# Fitting a minibinder to an O-methyltransferase

This site on an O-methyltransferase posed a problem of mixed chemistry. Its helices and loops displayed greasy side chains among acids, bases and small polar groups, so a binder had to cover the nonpolar patches without stranding their polar neighbors. All structures and mutational effects described here were computed predictions, not measurements.

Target sequence: MLKTEQLSLARQMDLVFKELQEELSGLSSGTVFVQIRNNVIGKFGIRHNPLSGRSGTFTDKGEGLTAGQLSSFRLMALESLKFKRRWTHGEISYEFAVRQDIVMVDAVMESNYNMANLMIRYPRNTQAETDHYCG

Starting minibinder, 87 residues: PEPTFEERLRAFLEREEAELEEVQGLLEEYRRELIEHYRKTDDPKERRQLIQAIENLPTLLGIALDLNAEDYELFLEQERERAARQQ

The binder used two helices. Helix 1 laid L26, L27 and Y30 along the target helix spanning A67 to L75, while binder H37 reached the target's Q100 and D101. Helix 2 touched target I102, crossed L75, M76 and L78, and formed salt bridges with K82 and R11.

## 1. E77R

Binder E77, on helix 2, had no steady contact with the target. With arginine there, the design ranked higher.

R77 packed against target E5, and binder H37 gained a backbone hydrogen bond to Q100, although a few other contacts disappeared. A positive charge probably suited the acidic neighborhood, even without a salt bridge. E77R was carried forward in the best design so far.

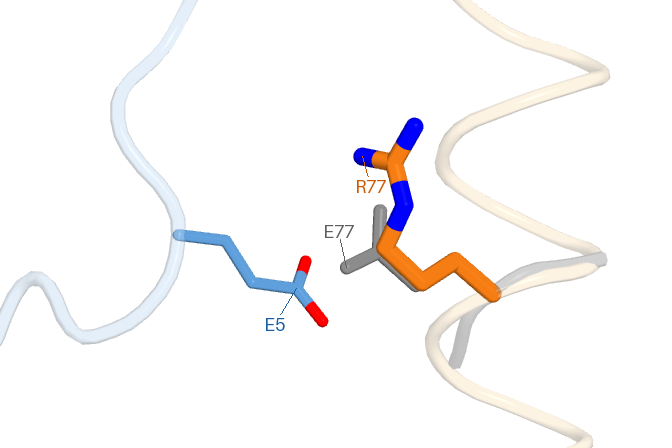
E77R beside target E5, with the old side chain gray, the new one orange and target residues blue. Throughout, dashed lines are the polar contacts of just the one model drawn; some don't hold up in repeat predictions, and the text doesn't count them.

## 2. K45E

This mutation reversed the charge of binder K45, a helix 2 residue with no lasting target contact. The design was predicted to bind far worse.

E45 found no partner either, yet the pose shifted and binder L27, Y30 and H37 each lost an interaction. Local contacts did not explain the result, and lysine stayed.

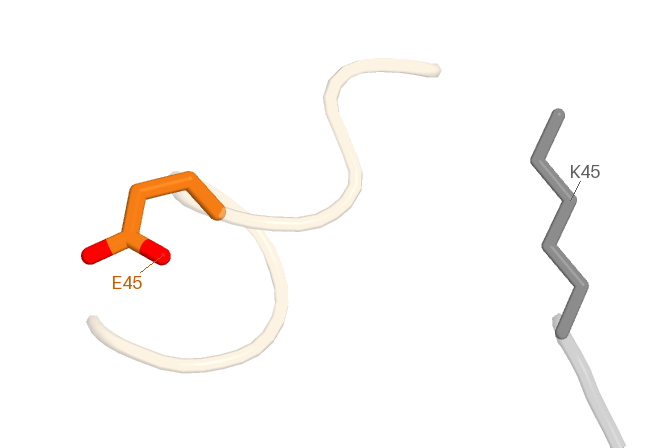
K45E, with the old binder laid onto the new pose and no target residue close enough to draw.

## 3. E46Q + L50K

On helix 2, E46 hydrogen-bonded to target Q100 and L50 packed against target I102. Mutating both sent the design far lower in the ranking.

The binder could no longer be placed with confidence. A charged lysine would be a poor cover for isoleucine, but the two mutations' effects could not be separated.

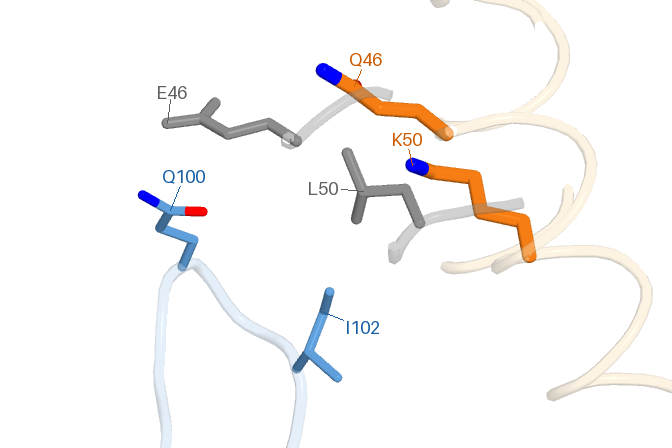
E46Q + L50K laid onto the earlier pose, near target Q100 and I102.

## 4. I63T

Binder I63, on helix 2, rested on target L75, L78 and E79. The threonine design ranked about the same.

T63 kept L78, lost L75 and hydrogen-bonded to E79. At this border between greasy and charged surface, the polar bond plausibly offset the lost packing. The best design so far retained isoleucine.

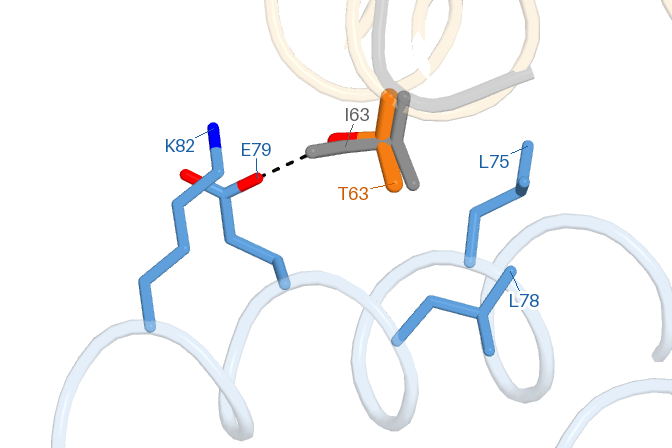
I63T among target L75, L78, E79 and K82.

## 5. L50A

Binder L50, which lay against target I102, was now shortened on its own. This was predicted to destabilize the complex severely.

No reliable pose emerged. Alanine lacks leucine's reach and lysine lacks its nonpolar tip, so both results suggested a need for a sizable hydrophobic group here.

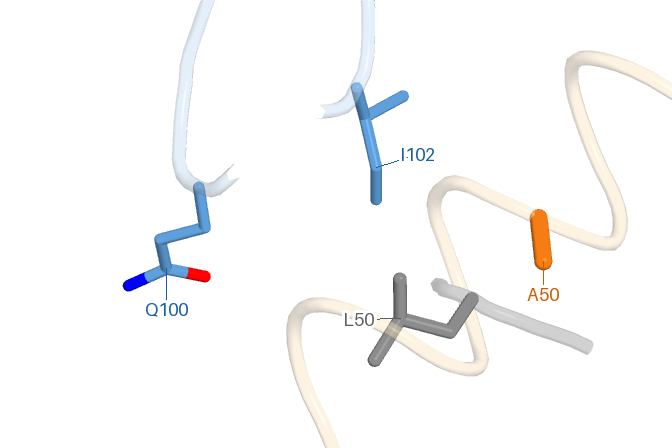
L50A laid onto the earlier pose, near target Q100 and I102.

## 6. E70L

Binder E70, on helix 2, hydrogen-bonded to S8 in a target loop. With leucine, the design ranked far lower.

L70 packed on target L7 instead. Contacts appeared elsewhere, but binder L27 lost S72 and Y30 lost its packing on V103. The new greasy contact may have pulled the binder from a better seating.

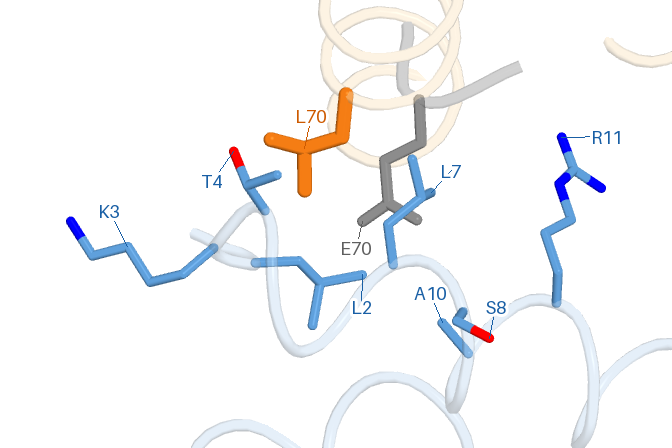
E70L beside target L7, S8, A10 and R11.

## 7. L60I

Binder L60, on helix 2, spanned target S72, L75 and M76. Its isomer, isoleucine, was predicted to bind much worse.

I60 missed M76, the pose moved, and binder L27 came off L75. Isoleucine branches closer to the backbone, so shape probably mattered as well as hydrophobicity.

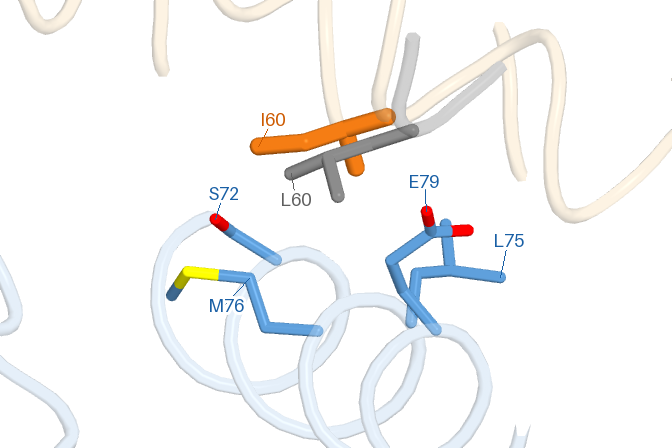
L60I facing target S72, L75, M76 and E79.

## 8. E81V

Binder E81, on helix 2, sat near target E5, pairing two negative charges. Valine in its place dropped the design far down the ranking.

The prediction gave no dependable pose. Removing an apparent repulsion had not helped, and the contacts offered no explanation.

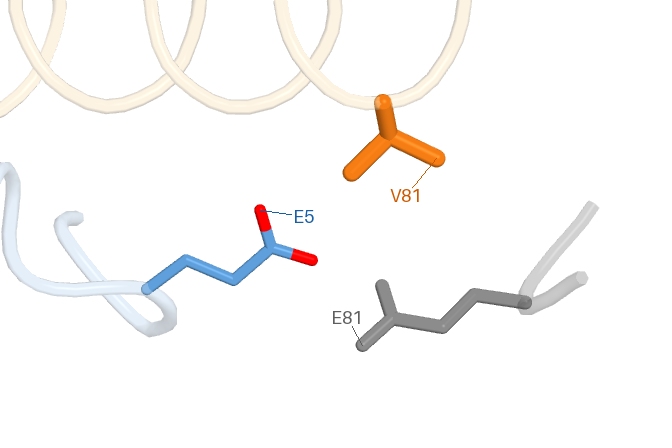
E81V laid onto the earlier pose, near target E5.

## 9. L26M

On helix 1, L26 packed against target A67 and S71. Methionine was predicted to destabilize the complex greatly.

M26 held only S71, while binder L27 and Y30 lost packing on S72 and V103. Leucine's branched end likely fitted these small residues better than a flexible, unbranched chain.

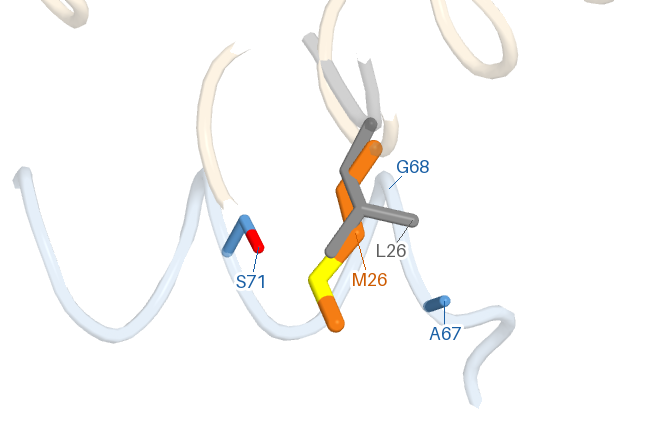
L26M against target A67, G68 and S71.

## 10. E81L

Binder E81, the acid near target E5, was next changed to leucine. The design was predicted to bind far worse.

Again the placement was uncertain. Leucine favors helices, so valine's poor helix propensity could not account for both results. Glutamate may have mattered for reasons the contacts did not reveal.

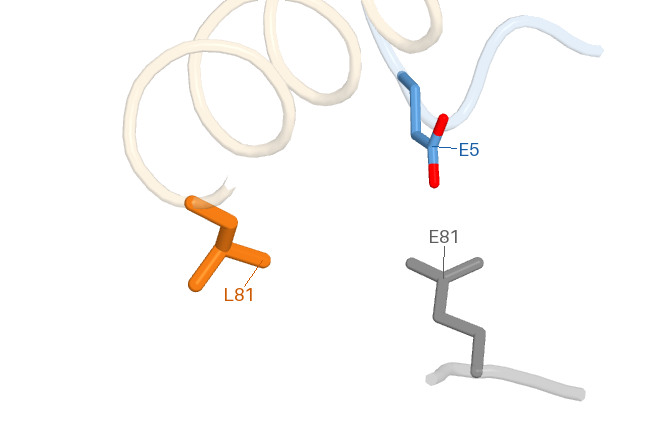
E81L laid onto the earlier pose, near target E5.

## 11. L26G + H37Q

In helix 1, L26 covered target A67 and S71, while H37 hydrogen-bonded to D101 and the backbone of Q100. The double mutant ranked lower.

G26 only grazed target G68 and S71, and Q37 packed on Q100 and D101 without either hydrogen bond. Either loss could have contributed, as could glycine's tendency to loosen a helix.

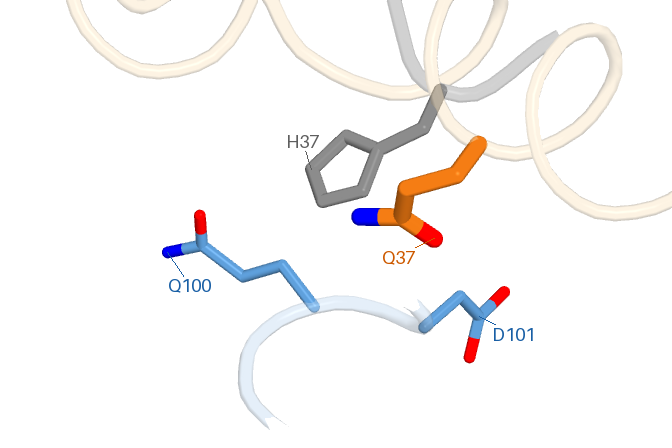
H37Q beside target Q100 and D101.

## 12. L26G + L60R

This design replaced two binder leucines: L26, on target A67 and S71, and L60, on S72, L75 and M76. It was predicted to bind worse.

G26 again made little contact. R60 kept L75 and M76 and formed a salt bridge with E79, but lost S72. The added charge pair apparently did not make up for the packing lost across both positions.

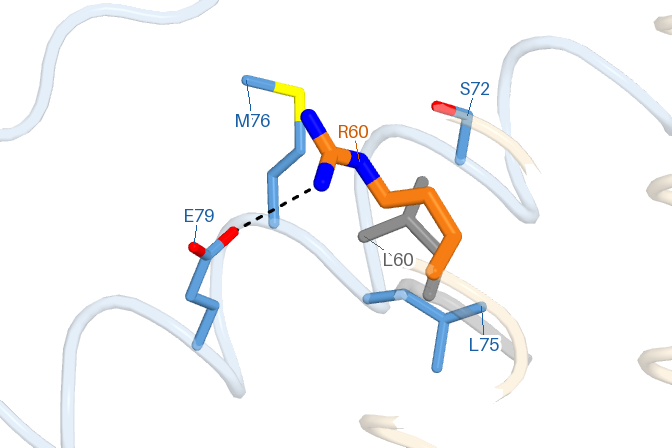
L60R facing target S72, L75, M76 and E79.

## 13. V23T + L74Q

Binder V23, on helix 1, lightly brushed target S71, R74 and L75, while binder L74, on helix 2, packed on target E5. Together, the mutations were predicted to stabilize the complex.

T23 hydrogen-bonded to target R74, and Q74 to the backbone of target Q6. Binder E19 gained a salt bridge with R11, although E70's hydrogen bond to S8 was among the losses. Polar groups probably suited these polar surroundings, but neither mutation could take sole credit. Both joined E77R in the best design so far.

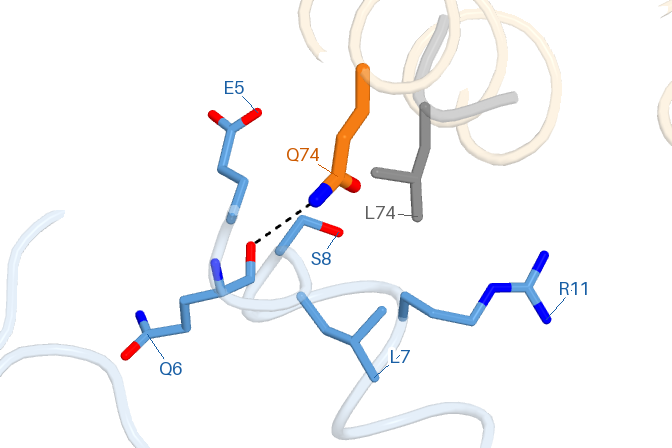
L74Q beside target E5, Q6, L7, S8 and R11.

## 14. T23Y

Binder T23 hydrogen-bonded to target R74. Enlarging it to tyrosine left the design ranked far lower.

Y23 bonded to target D14 and R74 and packed on R74 and L75, but binder I63 and E70 lost their packing on L78 and S8. The ring may have gained its contacts by crowding helix 2.

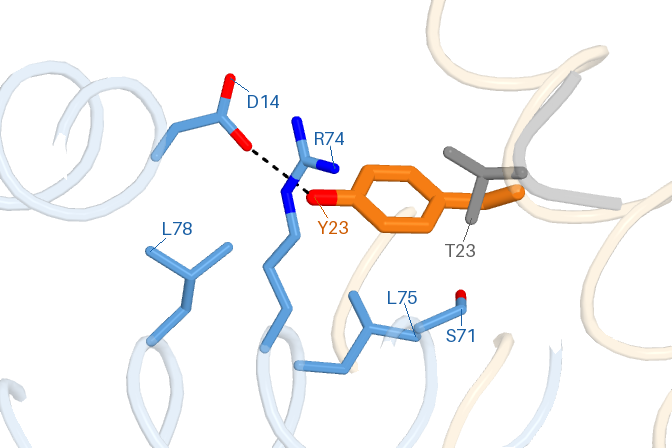
T23Y among target D14, S71, R74, L75 and L78.

## 15. E19A + R82M

Binder E19, on helix 1, formed salt bridges with target R11 and K18 while lying near D14. Binder R82, on helix 2, had no steady partner. The pair of mutations was predicted to weaken binding.

Neither new residue held a contact, and binder Q74 lost its bond to Q6. Losing the salt bridges was the likeliest cause, though R82M could have contributed.

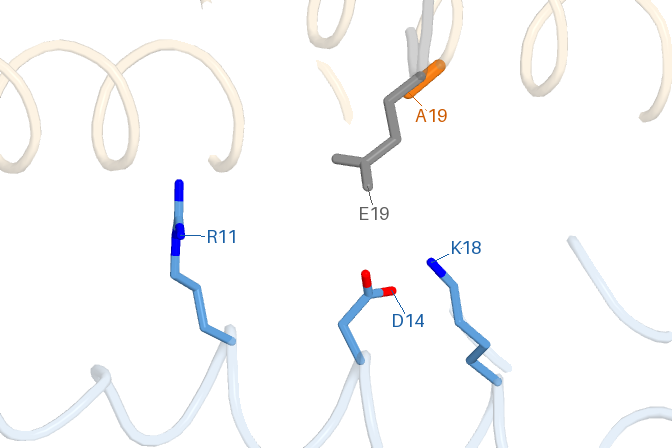
E19A near target R11, D14 and K18.

## 16. L60I + E81D

Binder L60 lay across target S72, L75 and M76, and binder E81 remained near E5. This combination ranked much lower.

I60 again missed M76, D81 had no steady contact, and other helix 2 residues lost packing. L60I alone had already been costly, so aspartate's effect remained unclear.

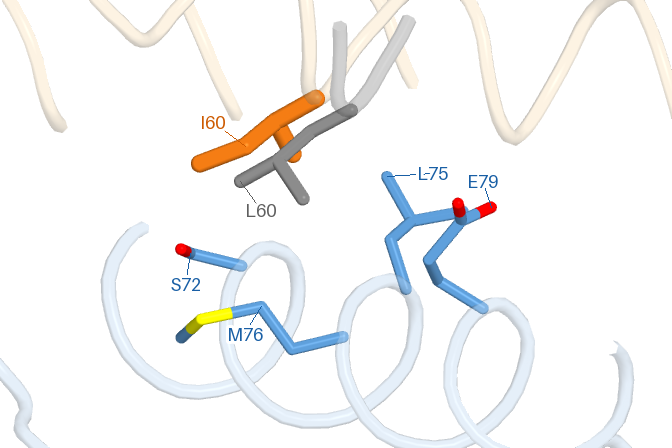
L60I facing target S72, L75, M76 and E79.

## 17. Q74H

Binder Q74 hydrogen-bonded to the backbone of target Q6. Histidine left predicted binding essentially unchanged.

H74 only skimmed target T4 and Q6, suggesting that the hydrogen bond was dispensable. The best design so far kept glutamine.

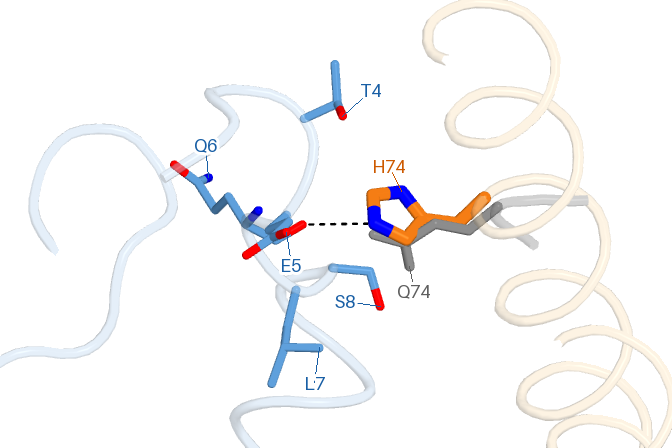
Q74H beside the target loop from T4 to S8.

## 18. T23W + E70S

Binder T23 bonded to target R74, and binder E70 now packed against S8. Changing both was predicted to destabilize the complex sharply.

No confident placement was found. Tryptophan may have been too bulky, as tyrosine seemed to be, but E70S could also have been responsible.

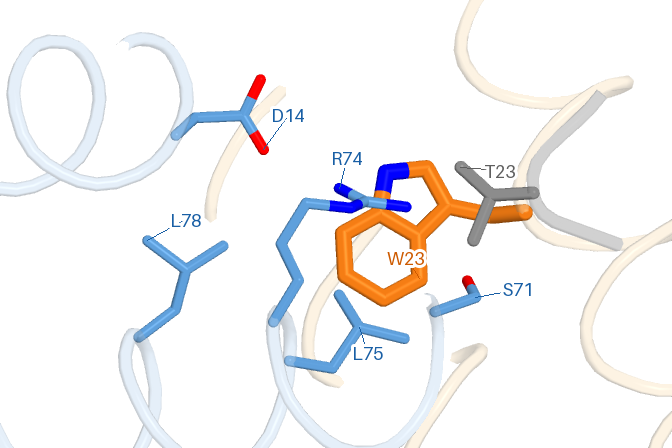
T23W laid onto the earlier pose, near target D14, S71, R74, L75 and L78.

## 19. E16L

Binder E16, on helix 1, made only glancing contact with target R11. The leucine design held roughly the same rank.

L16 had no steady partner, and binder E19 lost its salt bridge with K18. Position 16 seemed peripheral, and the mutation was not kept.

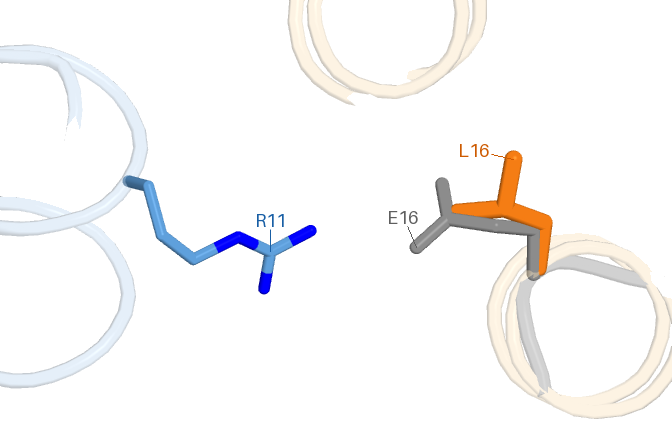
E16L near target R11.

## The best design

The best design overall was design 13, carrying V23T + L74Q + E77R. It ranked far higher than the start and had a confidently predicted interface. R77 no longer made a steady contact, while binder Q78 packed on target E5.

Final sequence: PEPTFEERLRAFLEREEAELEETQGLLEEYRRELIEHYRKTDDPKERRQLIQAIENLPTLLGIALDLNAEDYEQFLRQERERAARQQ

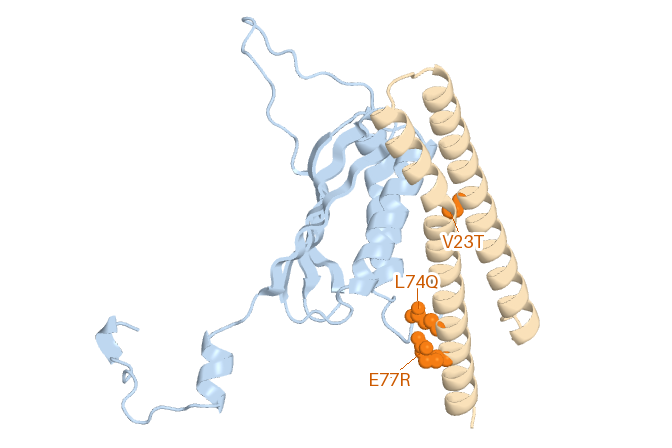
The final complex, with the target pale blue, the binder pale orange and the mutated side chains as orange spheres.

## What this target wants

The predictions favored well-fitted leucines at the binder's core contacts: L26 on target A67 and S71, L50 on I102, and L60 across S72, L75 and M76. Binder L27, Y30, L34 and L67 added packing, and D66 and D71 paired with target K82 and R11, but these were never varied. Position 63 accepted isoleucine or threonine.

Around that core, the predictions favored polar residues: a small hydrogen-bonding side chain at binder position 23 facing target R74, glutamine or histidine at 74, and arginine at 77. Binder E19, facing R11 and K18, and H37, facing D101, looked worth keeping, though each was mutated only alongside another residue.

The predictions argued against reshaping the core leucines, placing bulky aromatics at binder position 23, making E70 or E81 hydrophobic, and reversing the charge of K45. Extra contacts at one position did not reliably improve predicted binding when the rest of the interface gave way.